# Shaping a nanobody against a DUF6915 protein

The target is a bacterial DUF6915 domain-containing protein.

Target sequence: MAHPYHHAVSSARTFGGQPEEYLPIHNWFDQTKAHLPDVRHRALLHSSFGIFLCEQVFGATLTLATGRQVPVRLIGEQHVREDMGGEIPTVQDWLGDLPLRPWMTRGAARLSEEGT

Starting nanobody, numbered sequentially along its chain: EVQLVESGGGLVQPGGSLRLSCAASGVNSRNSIMGWFRQAPGKGREFVATHVIYEGEERTNYADSVKGRFTISRDNAGNSVYLQMNSLRAEDTAVYYCLFKRLRFGIGSGGTNYWGQGTQVTVSS

Backbone model:
Amino acid sequence: MAHPYHHAVSSARTFGGQPEEYLPIHNWFDQTKAHLPDVRHRALLHSSFGIFLCEQVFGATLTLATGRQVPVRLIGEQHVREDMGGEIPTVQDWLGDLPLRPWMTRGAARLSEEGT
Amino acid sequence: EVQLVESGGGLVQPGGSLRLSCAASGVNSRNSIMGWFRQAPGKGREFVATHVIYEGEERTNYADSVKGRFTISRDNAGNSVYLQMNSLRAEDTAVYYCLFKRLRFGIGSGGTNYWGQGTQVTVSS
């Protein structure tokens, strides 16, 4: 079982403070494990959009016990890069080749290509 | 409202022991950090030890300078934290502050640190 503590240690090493101050953010990124059985669960939050959502949930900064403020965006970027081989995928990177299905559109739009 | 009351500071000789206590009121201790930071004159506040309860698991962390000499513990309700300080050295002299911090975030509540007023520990011959 992957545990986000390693990400929290990395955050503390980079930005200061204690690893546990970062755990809620790192756990938030990995919560999608409960919804998909393999690494594809990361399509939901391990992206530039997921980092944006992280800021909406946790605010723009995390205030450490020392009073230092750490941008939540940087914490999120660190998490995603550590899990994604140094990259921050976009939604397009994750979903751009997703086959279109009739239920994704409304009206008379036609799907002209088969998903694989 | 969160209130923290420290006690147990004092004057001791090198090699001696002290036990610090911190009682928290107005807290929900689930998913929280309690712990101790210290501040010597002319220096910044530095980490000493924390006890974390998060999603039913406990963790403790210690500064390298106190490992093996200090032990942090927390009562079963999680509202009080203790620091047993053994083999005290002159460099341990500082005002010791109790910390409470919630690990659940929401807009306006995440990242808030609650501090006690501090208790003086002086290690001197």

All structures and outcomes here are computed rather than measured, and real binding may differ.

## The CDR3 loop

Would changing the binder's Leu103 to Ile and Gly111 to Leu weaken predicted binding? Yes, it would. Neither this variant nor the starting design is placed reliably on the target, so contacts cannot explain the difference. The starting design remains the parent sequence, the best so far and the basis for the next step.

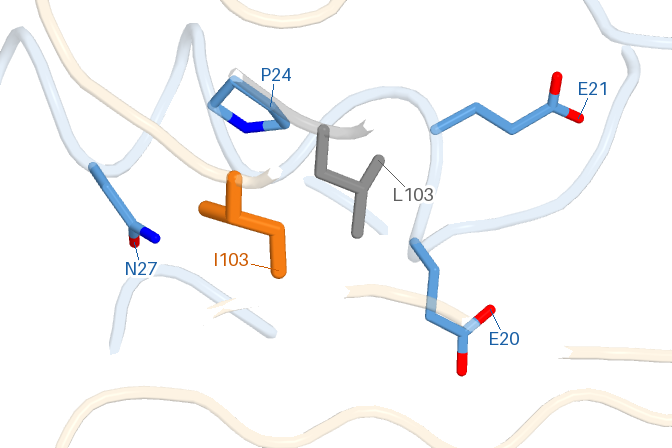
Leu103 to Ile near target Glu20, Glu21, Pro24 and Asn27, with the old side chain gray, the new one orange and the target residues blue. Each close-up shows one of several predicted models, with close polar atoms joined by dashes; the discussion ignores those that don't recur across predictions.

Does Phe105 to Tyr tend to improve or spoil binding? It is predicted to improve it greatly. The previously uncertain complex now has a defined arrangement, with Tyr105 resting against target Pro24, Phe58 and Leu62 and hydrogen bonding to the backbone of Glu21. The ring suits these nonpolar neighbors, and the added hydroxyl probably fixes its orientation. The change is carried forward.

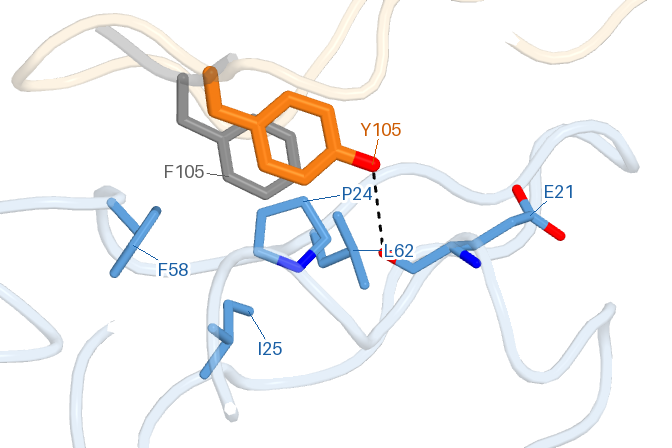
Phe105 to Tyr among target Glu21, Pro24, Ile25, Phe58 and Leu62.

## CDR2 and the target's helices

What does Val52 to Ile do to binding? It severely impairs it in the prediction. Val52 lies against target Glu20, whereas the variant has no dependable placement. Both side chains are branched and nonpolar, so isoleucine's extra carbon may be the difficulty. Valine stays.

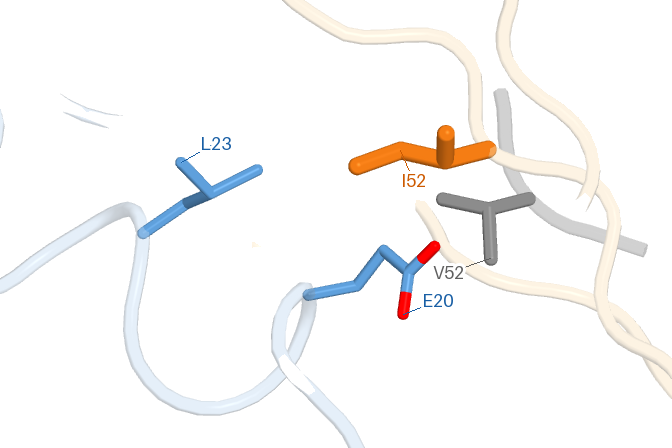
Val52 to Ile beside target Glu20 and Leu23.

Would Tyr54 to Asp with Arg59 to Ser bind less well than the parent sequence? Yes, far less well, as modelled. In the parent, Tyr54 contacts target Leu23 and hydrogen bonds to Asn27, while Arg59 leans on target Tyr5. The variant finds no settled position. Shorter side chains may not reach these partners, and a more negative loop may suit target Glu20 poorly. Neither change is kept.

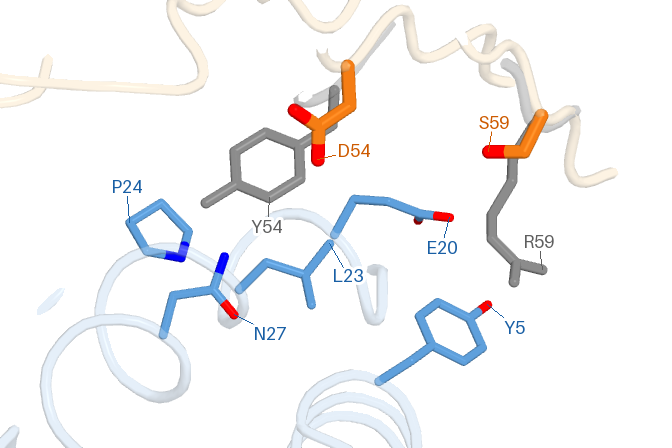
Tyr54 to Asp and Arg59 to Ser, overlaid on the parent's pose, with target Tyr5, Glu20, Leu23, Pro24 and Asn27.

## The edges of the interface

Do Arg102 to Pro and Ile107 to Pro, both in CDR3, help or hinder binding? Together they are expected to help. Position 102 has no lasting target contact before or after, and position 107 still only brushes target Val57. Binder Asn113 even loses a hydrogen bond to the backbone of target Ala65. Contacts do not explain the gain, though proline may stiffen the loop usefully. Both changes join the parent sequence.

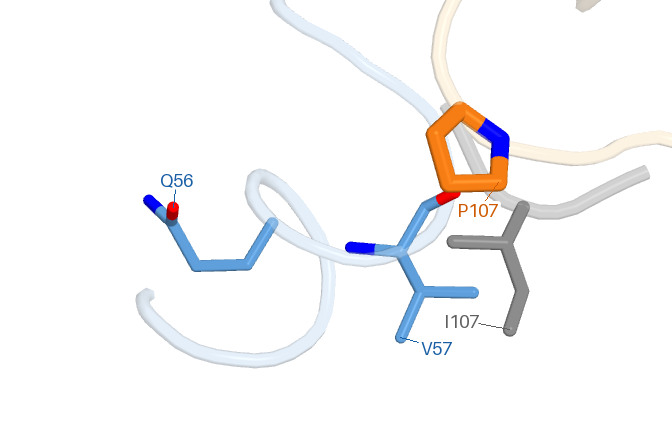
Ile107 to Pro near target Gln56 and Val57.

How do Arg30 to Ser in CDR1 and Ser109 to Asn in CDR3 affect binding? They enhance predicted binding. Neither residue at position 30 engages the target steadily, while position 109 gains a faint contact with target Phe58. Binder Thr50 loses its hydrogen bond and packing with target Gln18. These shifts offer no clear explanation, and neither change can take sole credit. Both are kept.

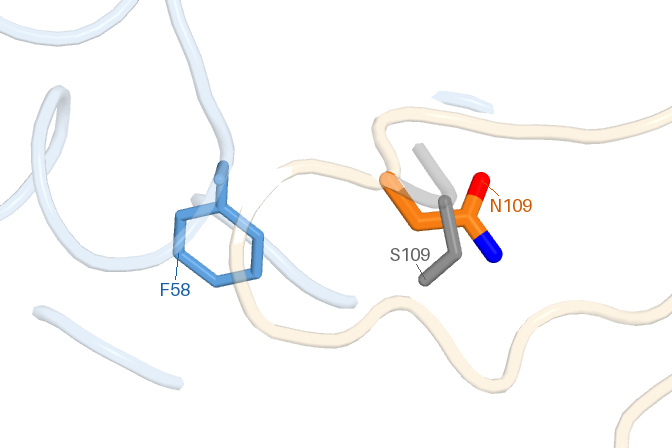
Ser109 to Asn beside target Phe58.

## Around target Glu20, Pro24 and Val57

Would Val52 to Ile in CDR2 with Arg104 to Asn in CDR3 weaken binding? Yes, computed binding falls. Position 52 still meets target Glu20, and position 104 has no steady partner either way. Elsewhere, binder Ile33 gains contact with target Glu21 and binder Lys101 with Ala65, while binder Arg59 forms a salt bridge to Glu20. However, framework Phe47 leaves target Gln18, and framework Asn61 loses its hydrogen bond to Glu20. Those losses may outweigh the gains, and the pair is dropped.

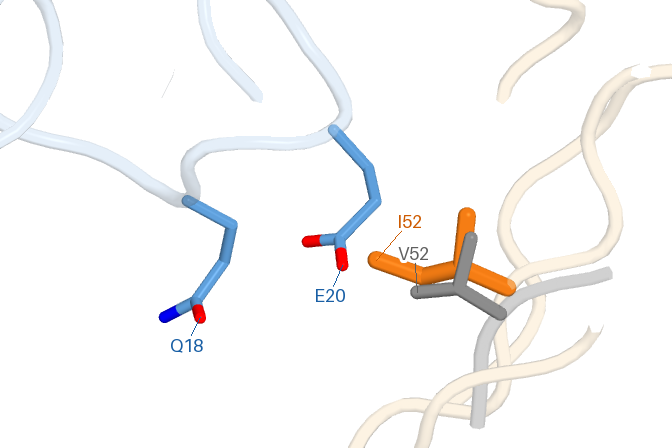
Val52 to Ile with target Gln18 and Glu20.

Do Leu103 to Ile and Pro107 to Arg in CDR3 improve or spoil binding? They are predicted to spoil it badly. Leu103 sits against target Pro24, but isoleucine only skims Pro24 and Glu20. Arginine grazes target Val57 as proline does, and binder Asn113 regains its bond to the Ala65 backbone. Looser packing, a more flexible loop or both could be responsible. The parent sequence stands.

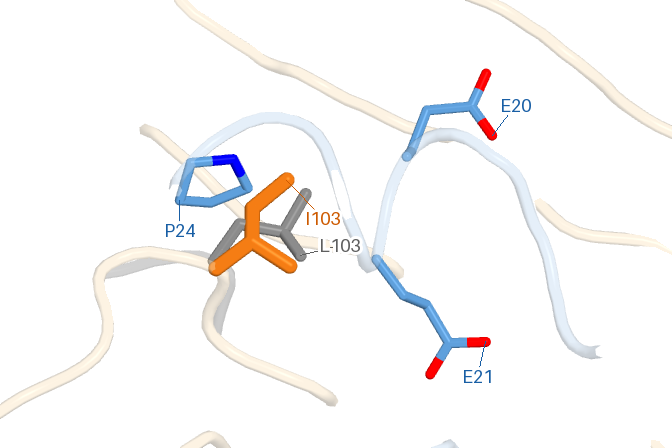
Leu103 to Ile near target Glu20, Glu21 and Pro24.

What do Tyr105 to Phe and Asn109 to Ser do to binding? These CDR3 reversions impair modelled binding. Phenylalanine lacks the hydrogen bond to the target's Glu21 backbone, loses Phe58 and Leu62, and scarcely reaches Pro24. Position 109 keeps its light touch on Phe58. The earlier single change at 105 suggests that the missing hydroxyl matters, although serine may contribute. Neither reversion is adopted.

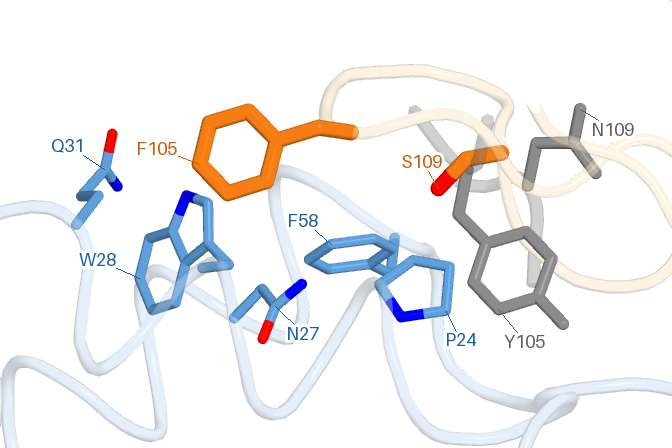
Tyr105 to Phe and Asn109 to Ser, with the parent overlaid on the variant's pose, near target Pro24, Asn27, Trp28, Gln31 and Phe58.

Would Pro107 to Ile alone bind less well than the parent sequence? Yes, it is expected to. Proline brushes target Val57, and isoleucine brushes Gln56 as well. Since neither packs firmly, proline's advantage probably lies in restricting the CDR3 backbone. Pro107 stays.

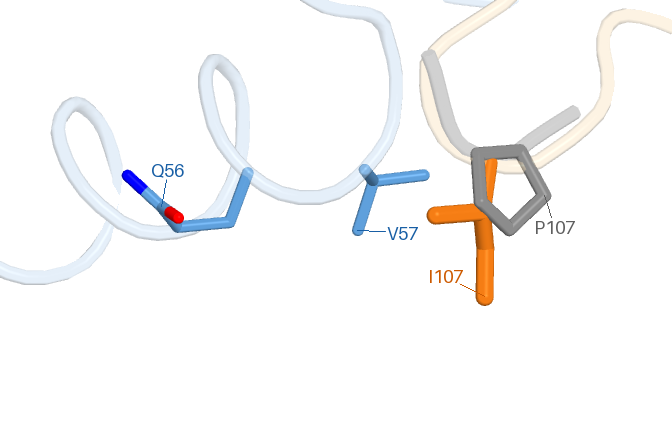
Pro107 to Ile beside target Gln56 and Val57.

Does Val52 to Ile alone help or hinder the current parent sequence? It hinders predicted binding. Either CDR2 side chain rests on target Glu20, and binder Ile33 gains contact with target Glu21, so the contacts do not account for the decline. A subtle mismatch in size would fit the earlier results with isoleucine. Valine is retained.

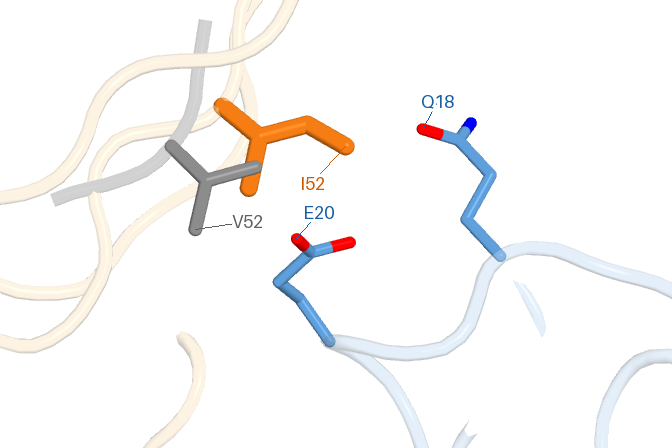
Val52 to Ile next to target Gln18 and Glu20.

How does Tyr54 to Arg in CDR2 affect binding? It sharply impairs computed binding. Tyrosine covers target Leu23 and Pro24 and hydrogen bonds to Asn27, but with arginine the binder's placement becomes uncertain. A flexible, charged chain seems a poor substitute for a ring on this largely nonpolar patch. The change is discarded.

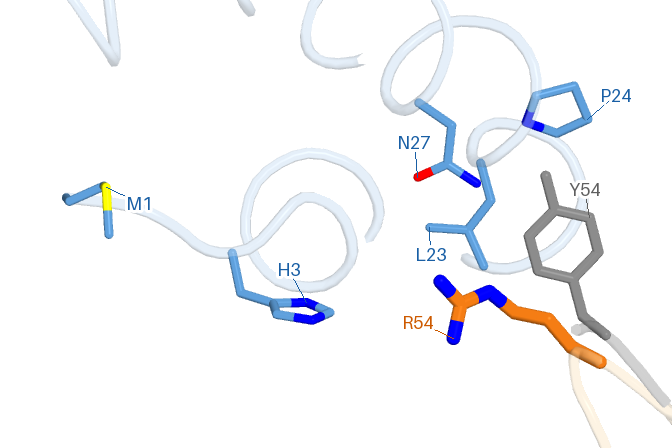
Tyr54 to Arg with target Met1, His3, Leu23, Pro24 and Asn27.

## CDR3 and the strand around target Thr63

Would Thr112 to Ile weaken binding? No, the variant is predicted to bind about as well. Neither side chain holds a steady contact with the target, which may be why trading a hydroxyl for more hydrocarbon matters little. The parent sequence keeps threonine.

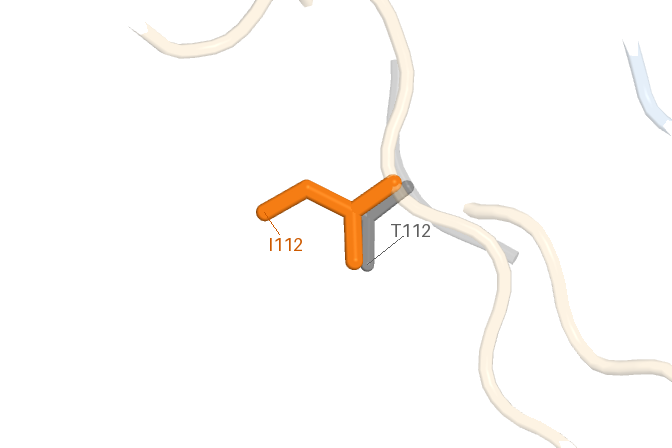
Thr112 to Ile, with no target residue close enough to be drawn.

Do Asn109 to Trp and Asn113 to Phe improve or spoil binding? They are expected to spoil it severely. In the parent, Asn109 grazes target Phe58, while Asn113 contacts target Ala65 and hydrogen bonds to the Leu64 backbone. The variant cannot be placed with confidence. Large rings may crowd this surface, and phenylalanine's side chain cannot supply that hydrogen bond. Both asparagines stay.

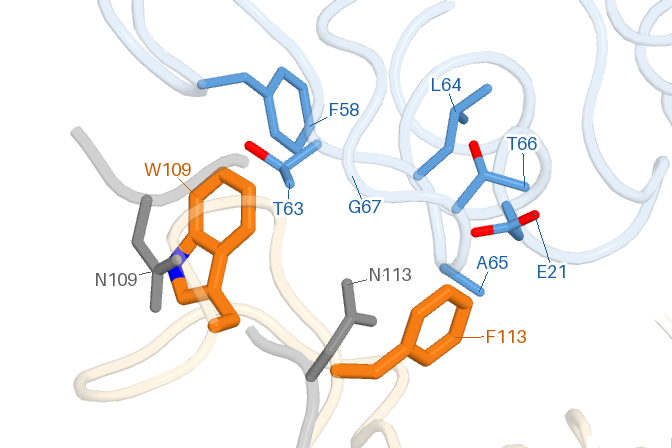
Asn109 to Trp and Asn113 to Phe, overlaid on the parent's pose, near target Glu21, Phe58 and Thr63 through Gly67.

What do Val52 to Ile in CDR2 and Tyr105 to Leu in CDR3 do to binding? They greatly impair modelled binding. Position 52 still meets target Glu20. Leucine keeps target Pro24 and Phe58 but loses Leu62 and the bond to the Glu21 backbone. Binder Asn61 also loses its hydrogen bond to Glu20, and binder Lys101 its salt bridge to Glu21. Nonpolar bulk at 105 seems insufficient, though Ile52 is unfavorable by itself and may share the blame. Neither is carried forward.

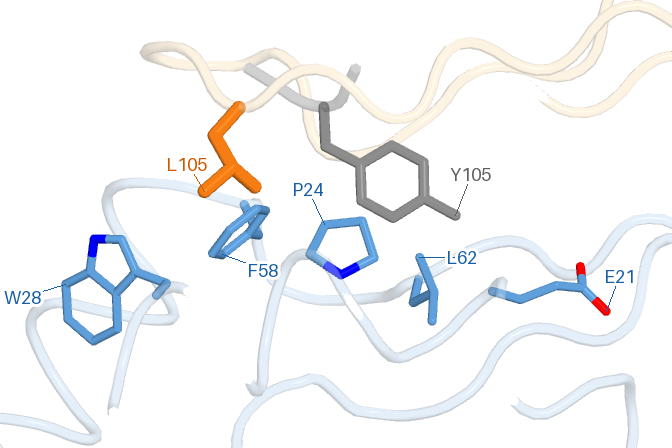
Tyr105 to Leu among target Glu21, Pro24, Trp28, Phe58 and Leu62.

Would Asn113 to Leu bind less well than the parent sequence? Yes, far less well, according to the prediction. Leucine keeps contact with target Ala65 and lies along Thr63 and Leu64, but forfeits the hydrogen bond to the Leu64 backbone. Binder Lys101 also stops packing against target Glu21. Leucine and asparagine are similar in size, so the polar amide is probably what counts. Asn113 stays.

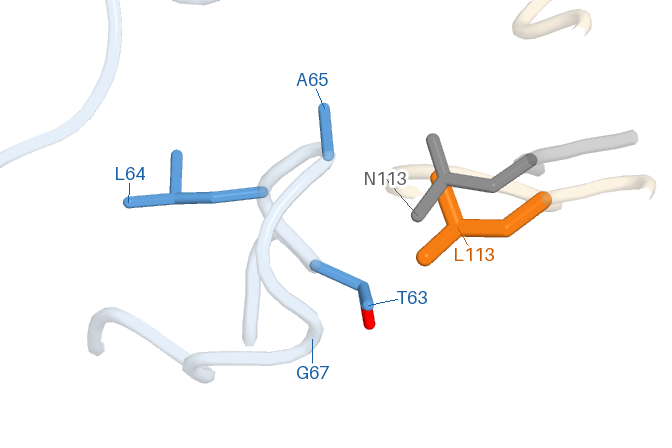
Asn113 to Leu beside target Thr63, Leu64, Ala65 and Gly67.

## The whole interface

The best design carries Arg30 to Ser, Arg102 to Pro, Phe105 to Tyr, Ile107 to Pro and Ser109 to Asn. It is predicted to bind far better than the start, with moderate confidence in its interface.

Final sequence: EVQLVESGGGLVQPGGSLRLSCAASGVNSSNSIMGWFRQAPGKGREFVATHVIYEGEERTNYADSVKGRFTISRDNAGNSVYLQMNSLRAEDTAVYYCLFKPLRYGPGNGGTNYWGQGTQVTVSS

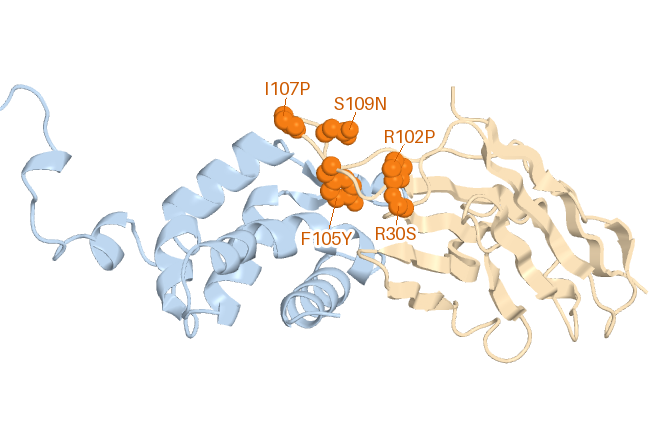
The final complex, with the target pale blue, the binder pale orange and side chains that differ from the start as orange spheres.

The predictions favor side chains that combine packing with a hydrogen bond: Tyr105 against target Pro24, Phe58, Leu62 and the Glu21 backbone; Tyr54 against Leu23, Pro24 and Asn27; and Asn113 against Ala65 and the Leu64 backbone. They also favor compact valine at binder position 52, proline at 107 and, less certainly, leucine at 103.

Binder residues that are never varied complete the modelled interface. Lys101 pairs its positive charge with target Glu21, and it and Gly110 bond to the target's Thr63 backbone. Polar Glu55 bonds to target Asn27, and Asn61 to target Gln18 and Glu20, while aromatic Phe37 and Phe47 meet target Ala65 and Gln18, respectively. Binder Arg59, varied only in a pair, lies against target Tyr5 and Glu20.

The predictions disfavor replacing either key tyrosine, putting isoleucine at 52 or 107, and exchanging the amide at 113 for a nonpolar group, even one that touches more of the target.